Substitutions in a minibinder against a DUF721 domain-containing protein

The target is a DUF721 domain-containing protein from an unclassified member of the Actinomycetota.

Target sequence: MSRRGDEPRSLGEVLDGLAGRLRRVDLRTVDEVRSLWTSAVDPVLAEHCRVEMVRDGVLVVTVPSGAFAQRVTDEEASILAVYAVLGARAPRAVRAIVRDHTEGS

Starting binder sequence: SREQRRLKRRVLRLIRRIIRLLRQMERRAKGRARRFYRKAIRRMKFLYRIIDKYDLPLELLEELEELLIIFEERAQPILEDMIAEEEEEANQ

Predicted complex (target, then binder):
Amino acid sequence: MSRRGDEPRSLGEVLDGLAGRLRRVDLRTVDEVRSLWTSAVDPVLAEHCRVEMVRDGVLVVTVPSGAFAQRVTDEEASILAVYAVLGARAPRAVRAIVRDHTEGS
Amino acid sequence: SREQRRLKRRVLRLIRRIIRLLRQMERRAKGRARRFYRKAIRRMKFLYRIIDKYDLPLELLEELEELLIIFEERAQPILEDMIAEEEEEANQ
Repeated sequence: MSRRGDEPRSLGEVLDGLAGRLRRVDLRTVDEVRSLWTSAVDPVLAEHCRVEMVRDGVLVVTVPSGAFAQRVTDEEASILAVYAVLGARAPRAVRAIVRDHTEGS
Repeated sequence: SREQRRLKRRVLRLIRRIIRLLRQMERRAKGRARRFYRKAIRRMKFLYRIIDKYDLPLELLEELEELLIIFEERAQPILEDMIAEEEEEANQ
């Protein structure tokens, strides 16, 4: 009785479990951090820069160029003021990392 | 923390090992099963990126490792059966 062709469903259940665990722990924090970004910066920054996460008290943002990195750095205080609503989870600094987004698909 | 970094590295190695298994299964599979393995590879690569880029809590990393170990344990015999079937066909 060969059942090995049917085992993809058993593997699928584990894959779904992995996704569920990641979603259950990160969903609200990741969602909240991302949703606040559009409130923290003007539409140009919101469109071209991506908030990754808060790591070690630092809000990590990827930007397409040094000019955008400078804008984010210059606006750190006002960005942090918006993020203060996260309370204990609020970042204390912002870090811009230049990253090429042309490979997005 | 030191414990978190060690676990992260262990989980990333496990994911790479699973991707290698899935590639072998994809090459041997056909139709719907092949599409499943291709999708599974994509999902594992995404998980790798998330774990590599973010500082995930230790408890979450432990839960992910547990599920990844189960995944590997269940995938291995499926691949072994595929290989055995190929060898049996080659000997006919």

All structures and outcomes here come from computational prediction, and none has been measured.

The first candidate carries L56V, and predicted binding is improved. Leu56, in the loop between the binder's second and third helices, has no consistent contact with the target, whereas valine rests against the target's Leu27. The shorter, branched side chain may let the loop settle more comfortably on this nonpolar spot. This candidate becomes the working design.

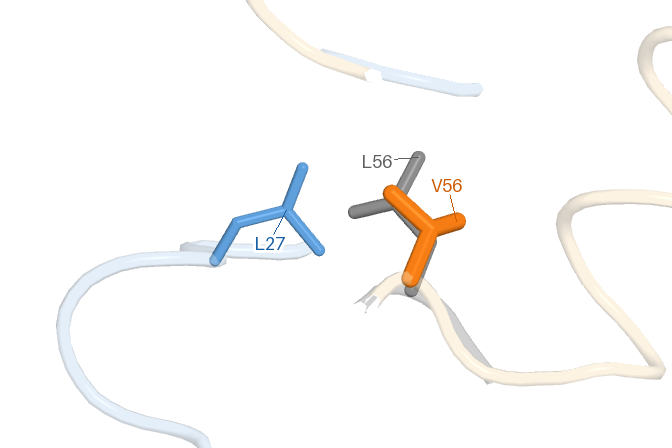
L56V beside the target's Leu27, with the old binder overlaid on the new pose; in the close-ups the old side chain is gray, the new one orange and target residues blue. The close-ups each come from a single predicted structure, whose polar contacts are dashed; the text goes by what most predictions agree on, which may be fewer bonds.

The combination V56R+E59K+E85D is predicted to be severely damaging and is set aside, with no reliable pose obtained. In the working design, Val56 meets the target's Leu27, while on the third helix Glu59 lies against the target's Met53 and pairs with its Arg55, and Glu85 pairs with its Arg3. Trading a nonpolar contact and a salt bridge for positive charges near target arginines is a plausible cause, though the substitutions cannot be separated here.

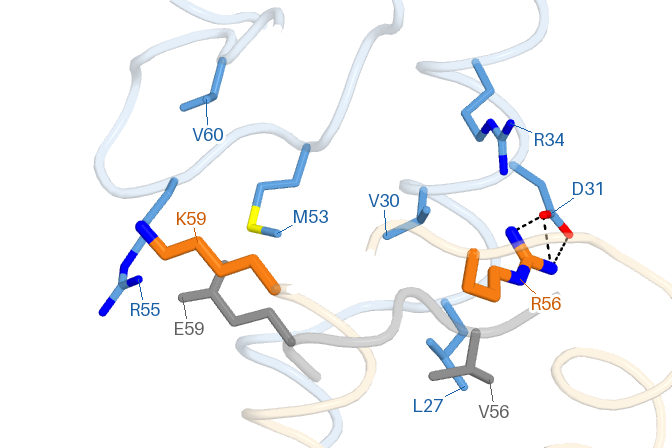
E59K and V56R near the target's Leu27, Arg34, Met53 and Arg55.

With E85D alone, predicted binding is essentially unchanged, and Glu85 stays. The shorter aspartate gives up the salt bridge to the target's Arg3 and finds no other partner. That pairing appears dispensable, which points to V56R, E59K or both as the source of the previous loss.

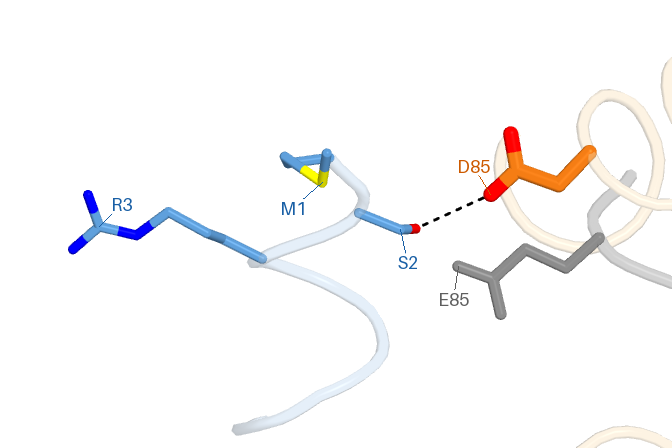
E85D near the target's Met1, Ser2 and Arg3.

R43K+V56L+A90E comes out behind in the prediction and is dropped. Arg43, on the binder's second helix, lies against the target's Leu15 and forms a salt bridge with its Asp16; lysine keeps the charge but loses the bridge and only grazes Leu15. Leu56 just brushes the target's Leu27 and Arg34, and position 90 has no lasting contact as either residue. Nearby, the binder's Ile50 picks up Leu27, but its Glu59 leaves the target's Met53. Undoing the helpful L56V could account for the decline without any cost from Lys43.

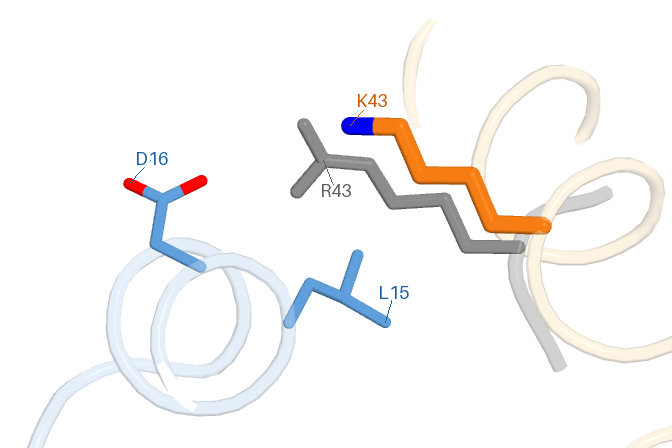
R43K beside the target's Leu15 and Asp16.

The modelled interface deteriorates sharply with A40M+P57M+L60I, which has no dependable pose and is not kept. Before the change, the binder's Ala40 is just within reach of the target's Leu15, loop residue Pro57 sits on the target's strand residues Glu52 and Met53, and Leu60 covers the target's Arg21 and Val25. Methionine could crowd the space at 40 or loosen a loop that proline holds rigid, and isoleucine branches closer to the backbone than leucine. Any of these might disturb the fit.

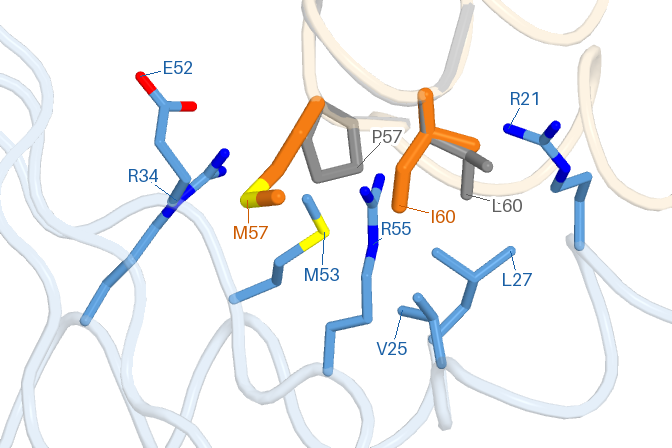
P57M and L60I overlaid on the earlier design's pose, near the target's Arg21, Val25, Glu52 and Met53.

D55N is predicted to be tolerated but brings no clear gain, so it is not adopted. In the binder's loop, Asp55 forms a salt bridge with the target's Arg34, whereas neutral asparagine hydrogen-bonds to both Arg34 and the target's Asp31. An amide can serve neighbours of either charge, which may offset the lost bridge and a few packing contacts that lapse elsewhere.

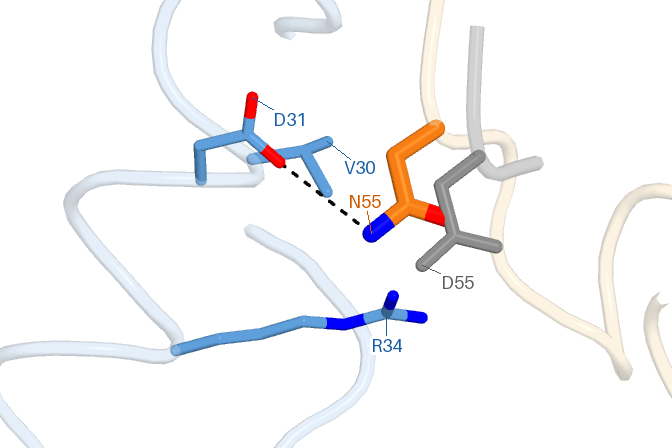
D55N beside the target's Val30, Asp31 and Arg34.

R43Y+D81Y underperforms badly in silico and is discarded, as the prediction finds no convincing placement for it. Tyrosine removes the charge with which the binder's Arg43 engages the target's Asp16 and puts a rigid ring where a flexible chain lay against the target's Leu15. Asp81, on the third helix, has no regular target contact to lose. Position 43 is therefore the likelier culprit, although neither substitution is tested alone.

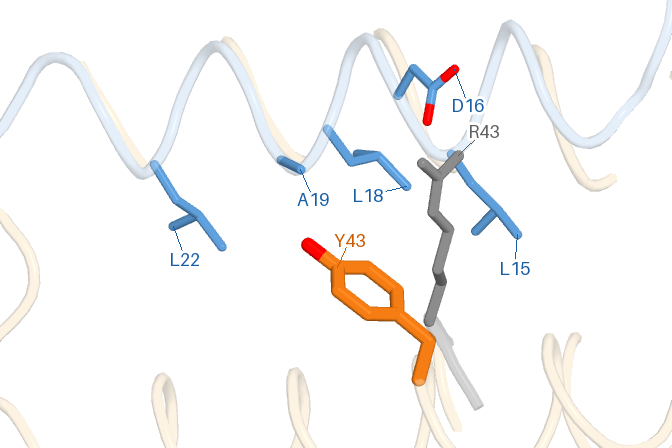
R43Y near the target's Leu15, Asp16, Leu18 and Leu22.

For E63D+E85F, predicted binding is about the same, and the working design stands. Glu63, on the binder's third helix, forms salt bridges with the target's Arg21 and Arg55; aspartate preserves both and also lies against Arg21. Either acid seems able to serve this basic patch. Phe85 forfeits the bridge to the target's Arg3 and makes no replacement contact, again suggesting that this position contributes little.

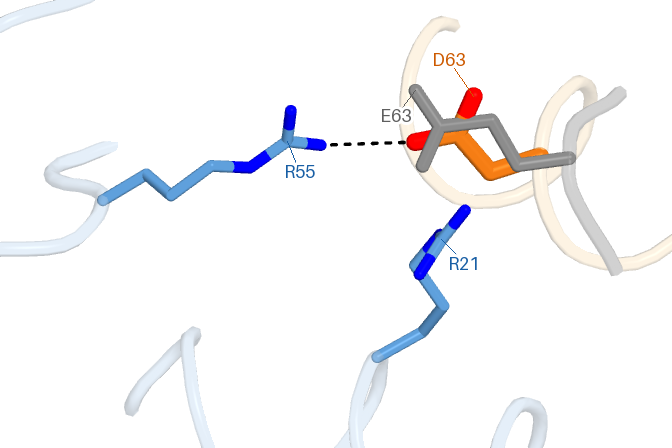
E63D with the target's Arg21 and Arg55.

P57Y+E59D+E63N falls far behind in the prediction, with no trustworthy pose, and goes no further. It replaces the binder's compact Pro57 with a large ring where the loop meets the target's Glu52 and Met53. It also shortens Glu59, which reaches the target's Met53 and Arg55, and removes the charge that Glu63 offers to the target's Arg21 and Arg55. Shape and charge change together across one patch, so the loss cannot be assigned to a single substitution.

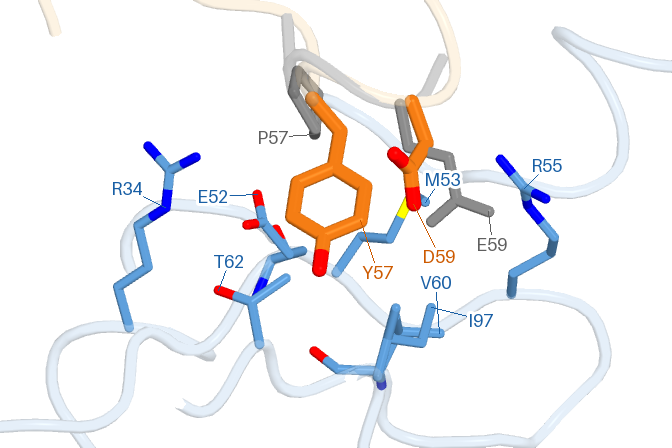
P57Y and E59D overlaid on the earlier design's pose, near the target's Glu52, Met53 and Arg55.

L14I leaves predicted binding effectively unchanged and is not carried forward. Neither leucine nor isoleucine at this position on the binder's first helix has a persistent target contact, so a neutral result is reasonable for so conservative an exchange.

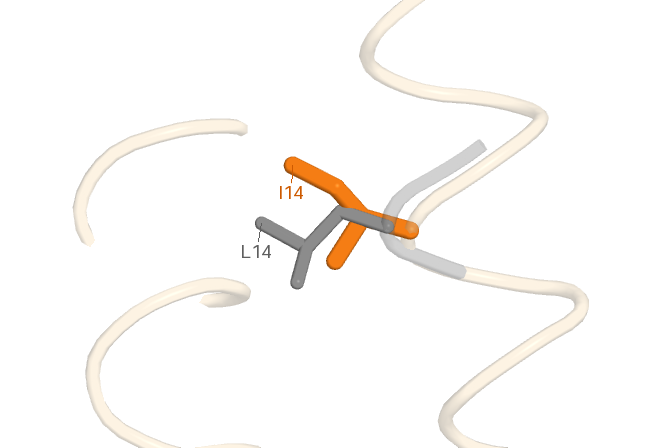
L14I, with no target residue near enough to be drawn.

Predicted binding is greatly reduced by M25W+F36L, which yields no credible pose and is rejected. Phe36, on the binder's second helix, spreads over the target's Pro8, Leu11, Gly12 and Leu15. Glycine leaves room for a flat ring to approach the target helix closely, and leucine may cover that surface less well. Alternatively, tryptophan may be too bulky in place of the first helix's Met25, which only skims the target's Leu11.

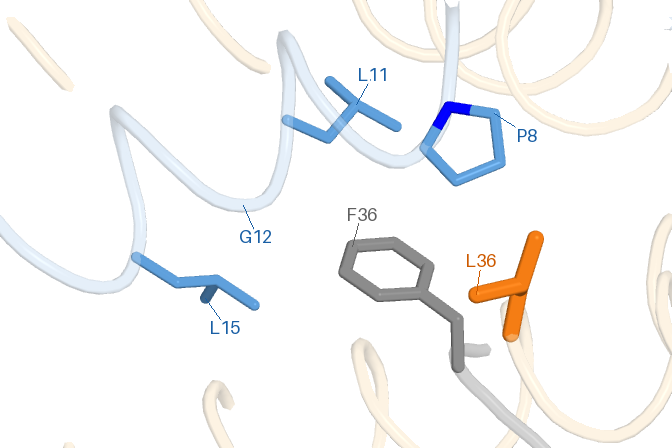
F36L overlaid on the earlier design's pose, near the target's Pro8, Leu11, Gly12 and Leu15.

L47I+E59L outperforms the working design in silico by a wide margin and takes its place. On the binder's second helix, Ile47 meets the same target residues as leucine did, Leu18 and Leu22. Leu59 gives up glutamate's salt bridge to the target's Arg55, but now lies against the target's Glu52 as well as Met53 and forms a backbone hydrogen bond with Glu52. Elsewhere, the binder's Met44 gains contact with the target's Leu15 while its Phe36 loses it. The contacts suggest that a nonpolar residue at 59 seats the start of the third helix better on the target's strand, though Ile47 may share the credit.

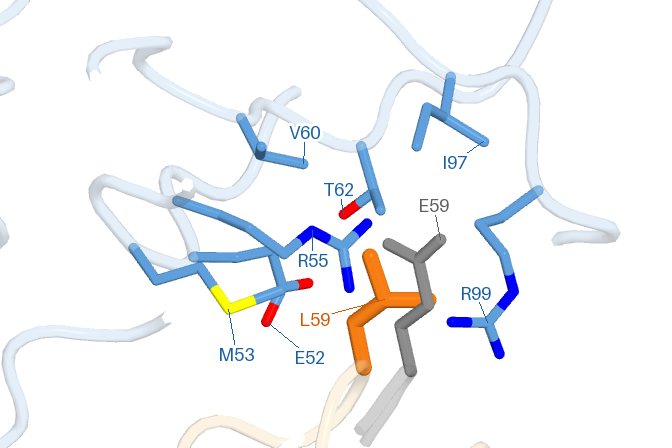
E59L near the target's Glu52, Met53, Arg55 and Thr62.

The modelled interface improves with Y54W+D55N+R74L, and all three substitutions enter the working design. In the binder's loop, Trp54 keeps tyrosine's contacts with the target's Leu27 and Arg28 while offering a broader ring. Asn55 loses the salt bridge to the target's Arg34, but turns an uncomfortable like-charge approach to its Asp31 into a hydrogen bond. On the third helix, Arg74 had hydrogen-bonded to the target's Ser10 and touched its Val14; leucine simply rests on Ser10. The binder's Phe36 also regains the target's Leu15 and leaves Pro8. Since D55N alone was neutral in an earlier background, the gain may owe more to Trp54 or Leu74.

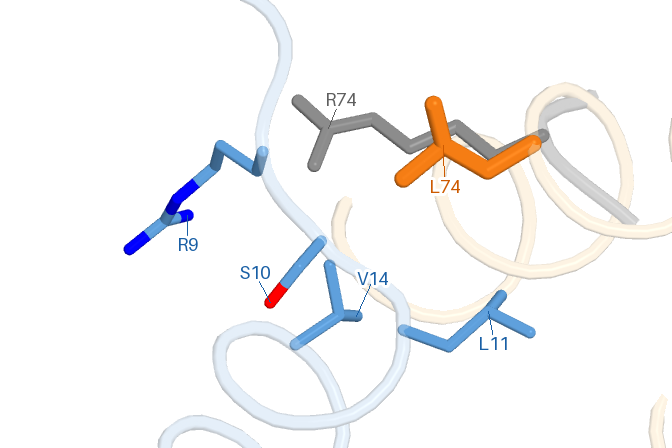
R74L near the target's Arg9, Ser10, Leu11 and Val14.

A40L+L60Q+L74E is predicted to be very damaging and is not retained. The binder's Leu40 reaches the target's Leu11 and Leu15 more fully than alanine, but its Phe36 loses Leu11, Gly12 and Leu15, as though displaced by the larger neighbour. Gln60 keeps the target's Val25 and hydrogen-bonds to the backbone of its Arg21, yet gives up leucine's packing against Arg21 and the target's Met53. Glu74 hydrogen-bonds to the target's Ser10. The new polar contacts seem a poor exchange for the nonpolar ones lost, though no single cause is isolated.

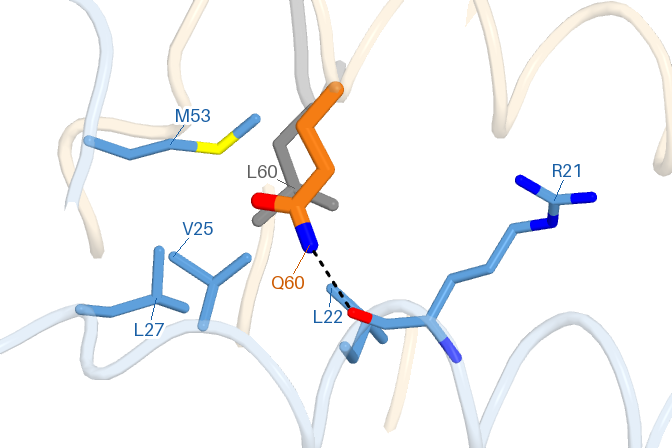
L60Q near the target's Arg21, Leu22, Val25 and Met53.

With N55K+L67F, predicted binding is reduced, so the working design is kept. Lys55 converts the hydrogen bond with the target's Asp31 into a salt bridge, but brings positive charge close to the target's Arg34. On the binder's third helix, Phe67 retains leucine's contacts with the target's Gly17 and Leu18 and extends to its Val14 and Arg21. Repulsion at 55 or crowding at 67 could be responsible; a wider footprint does not guarantee a better predicted fit.

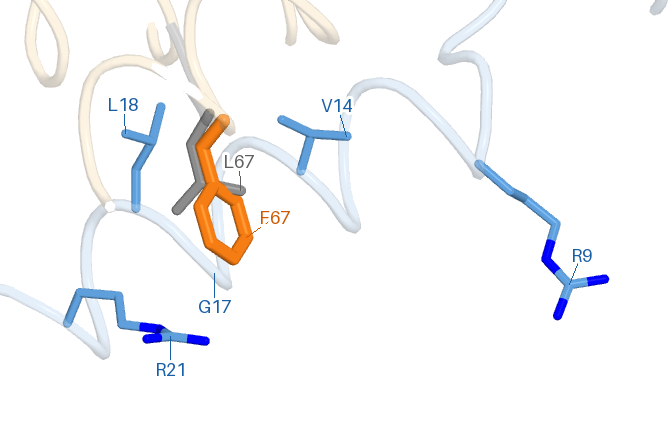
L67F near the target's Val14, Gly17, Leu18 and Arg21.

R43Q+L74F comes out about level in the prediction and is not taken up. Gln43 stays against the target's Leu15 but loses the salt bridge to its Asp16. Where the binder's Leu74 touches only the target's Ser10, phenylalanine spans Pro8 through Leu11 and reaches Val14. The added packing may compensate for the missing bridge, or both changes may matter little.

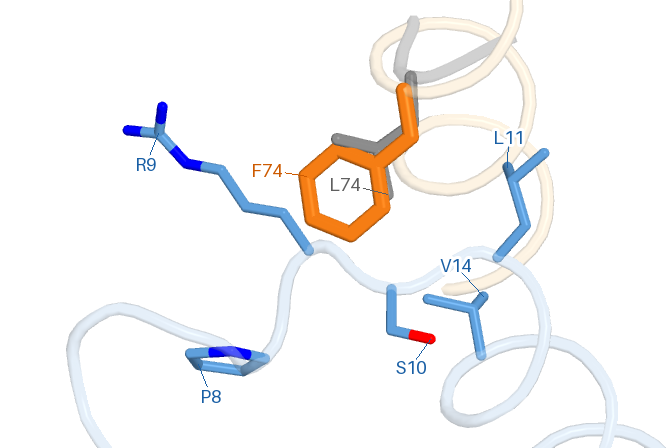
L74F near the target's Pro8, Arg9, Ser10, Leu11 and Val14.

The modelled interface deteriorates drastically with L60S+E62K, which has no reliable pose and is set aside. Serine is too small and polar to reproduce the packing of the binder's Leu60 against the target's Arg21, Val25 and Met53. Lysine reverses the charge of the binder's Glu62, which pairs with the target's Arg99. Either change could plausibly unseat this end of the third helix.

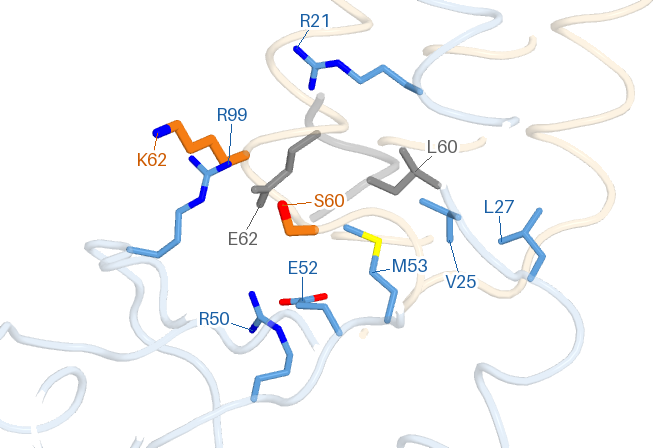
L60S and E62K overlaid on the earlier design's pose, near the target's Arg21, Val25, Met53 and Arg99.

I47E+P57T+L59N underperforms heavily in silico, again without a dependable pose, and is dropped. Glutamate puts a charge where the binder's Ile47 meets the target's Leu18 and Leu22. Threonine replaces the proline lying on the target's Val30, Glu52 and Met53, and asparagine replaces the leucine lying on its Glu52, Met53 and Thr62. Making all these packing positions polar probably removes too much nonpolar contact, although their individual costs are unknown.

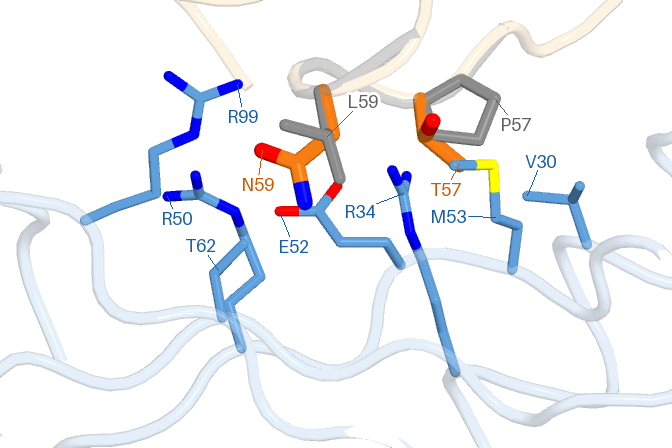
P57T and L59N overlaid on the earlier design's pose, near the target's Val30, Glu52, Met53 and Thr62.

The best design overall carries L47I+Y54W+D55N+L56V+E59L+R74L. It comes out far ahead of the starting binder in the prediction, and its interface is modelled with confidence.

Final binder sequence: SREQRRLKRRVLRLIRRIIRLLRQMERRAKGRARRFYRKAIRRMKFIYRIIDKWNVPLLLLEELEELLIIFEELAQPILEDMIAEEEEEANQ

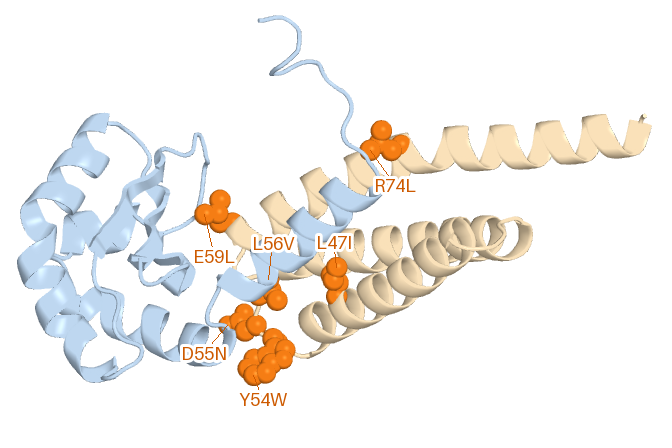
The whole final complex, with the target pale blue, the binder pale orange and side chains that differ from the start shown as orange spheres.

The predictions favor a binder that covers the target's helical strip of Leu11, Val14, Leu15, Leu18 and Leu22 with nonpolar side chains. The binder's Phe36, Met44, Ile47, Leu64, Leu67, Leu68, Phe71 and Ile78 do this, though most are never varied. They also favor a closely fitted loop and start of the third helix: valine at 56, an aromatic ring at 54 against the target's Leu27 and Arg28, and Pro57, Leu59 and Leu60 around its Met53. At the edges, the favored binder has an acid at 63 for the target's Arg21 and Arg55, Glu62 for its Arg99, and a neutral amide at 55 beside its Asp31 and Arg34. Binder position 74 accommodates leucine or phenylalanine, 43 accommodates arginine or, alongside Phe74, glutamine, and 14 and 85 appear permissive.

The predictions disfavor replacing the binder's Phe36, Pro57 or Leu60, enlarging Ala40, placing a charge at 47, using lysine or a short polar residue at 59, and adding positive charge at 55, 56 or 62 near the target's arginines. Each of these warnings comes from candidates with several substitutions, so it marks a likely risk whose individual cost is unknown.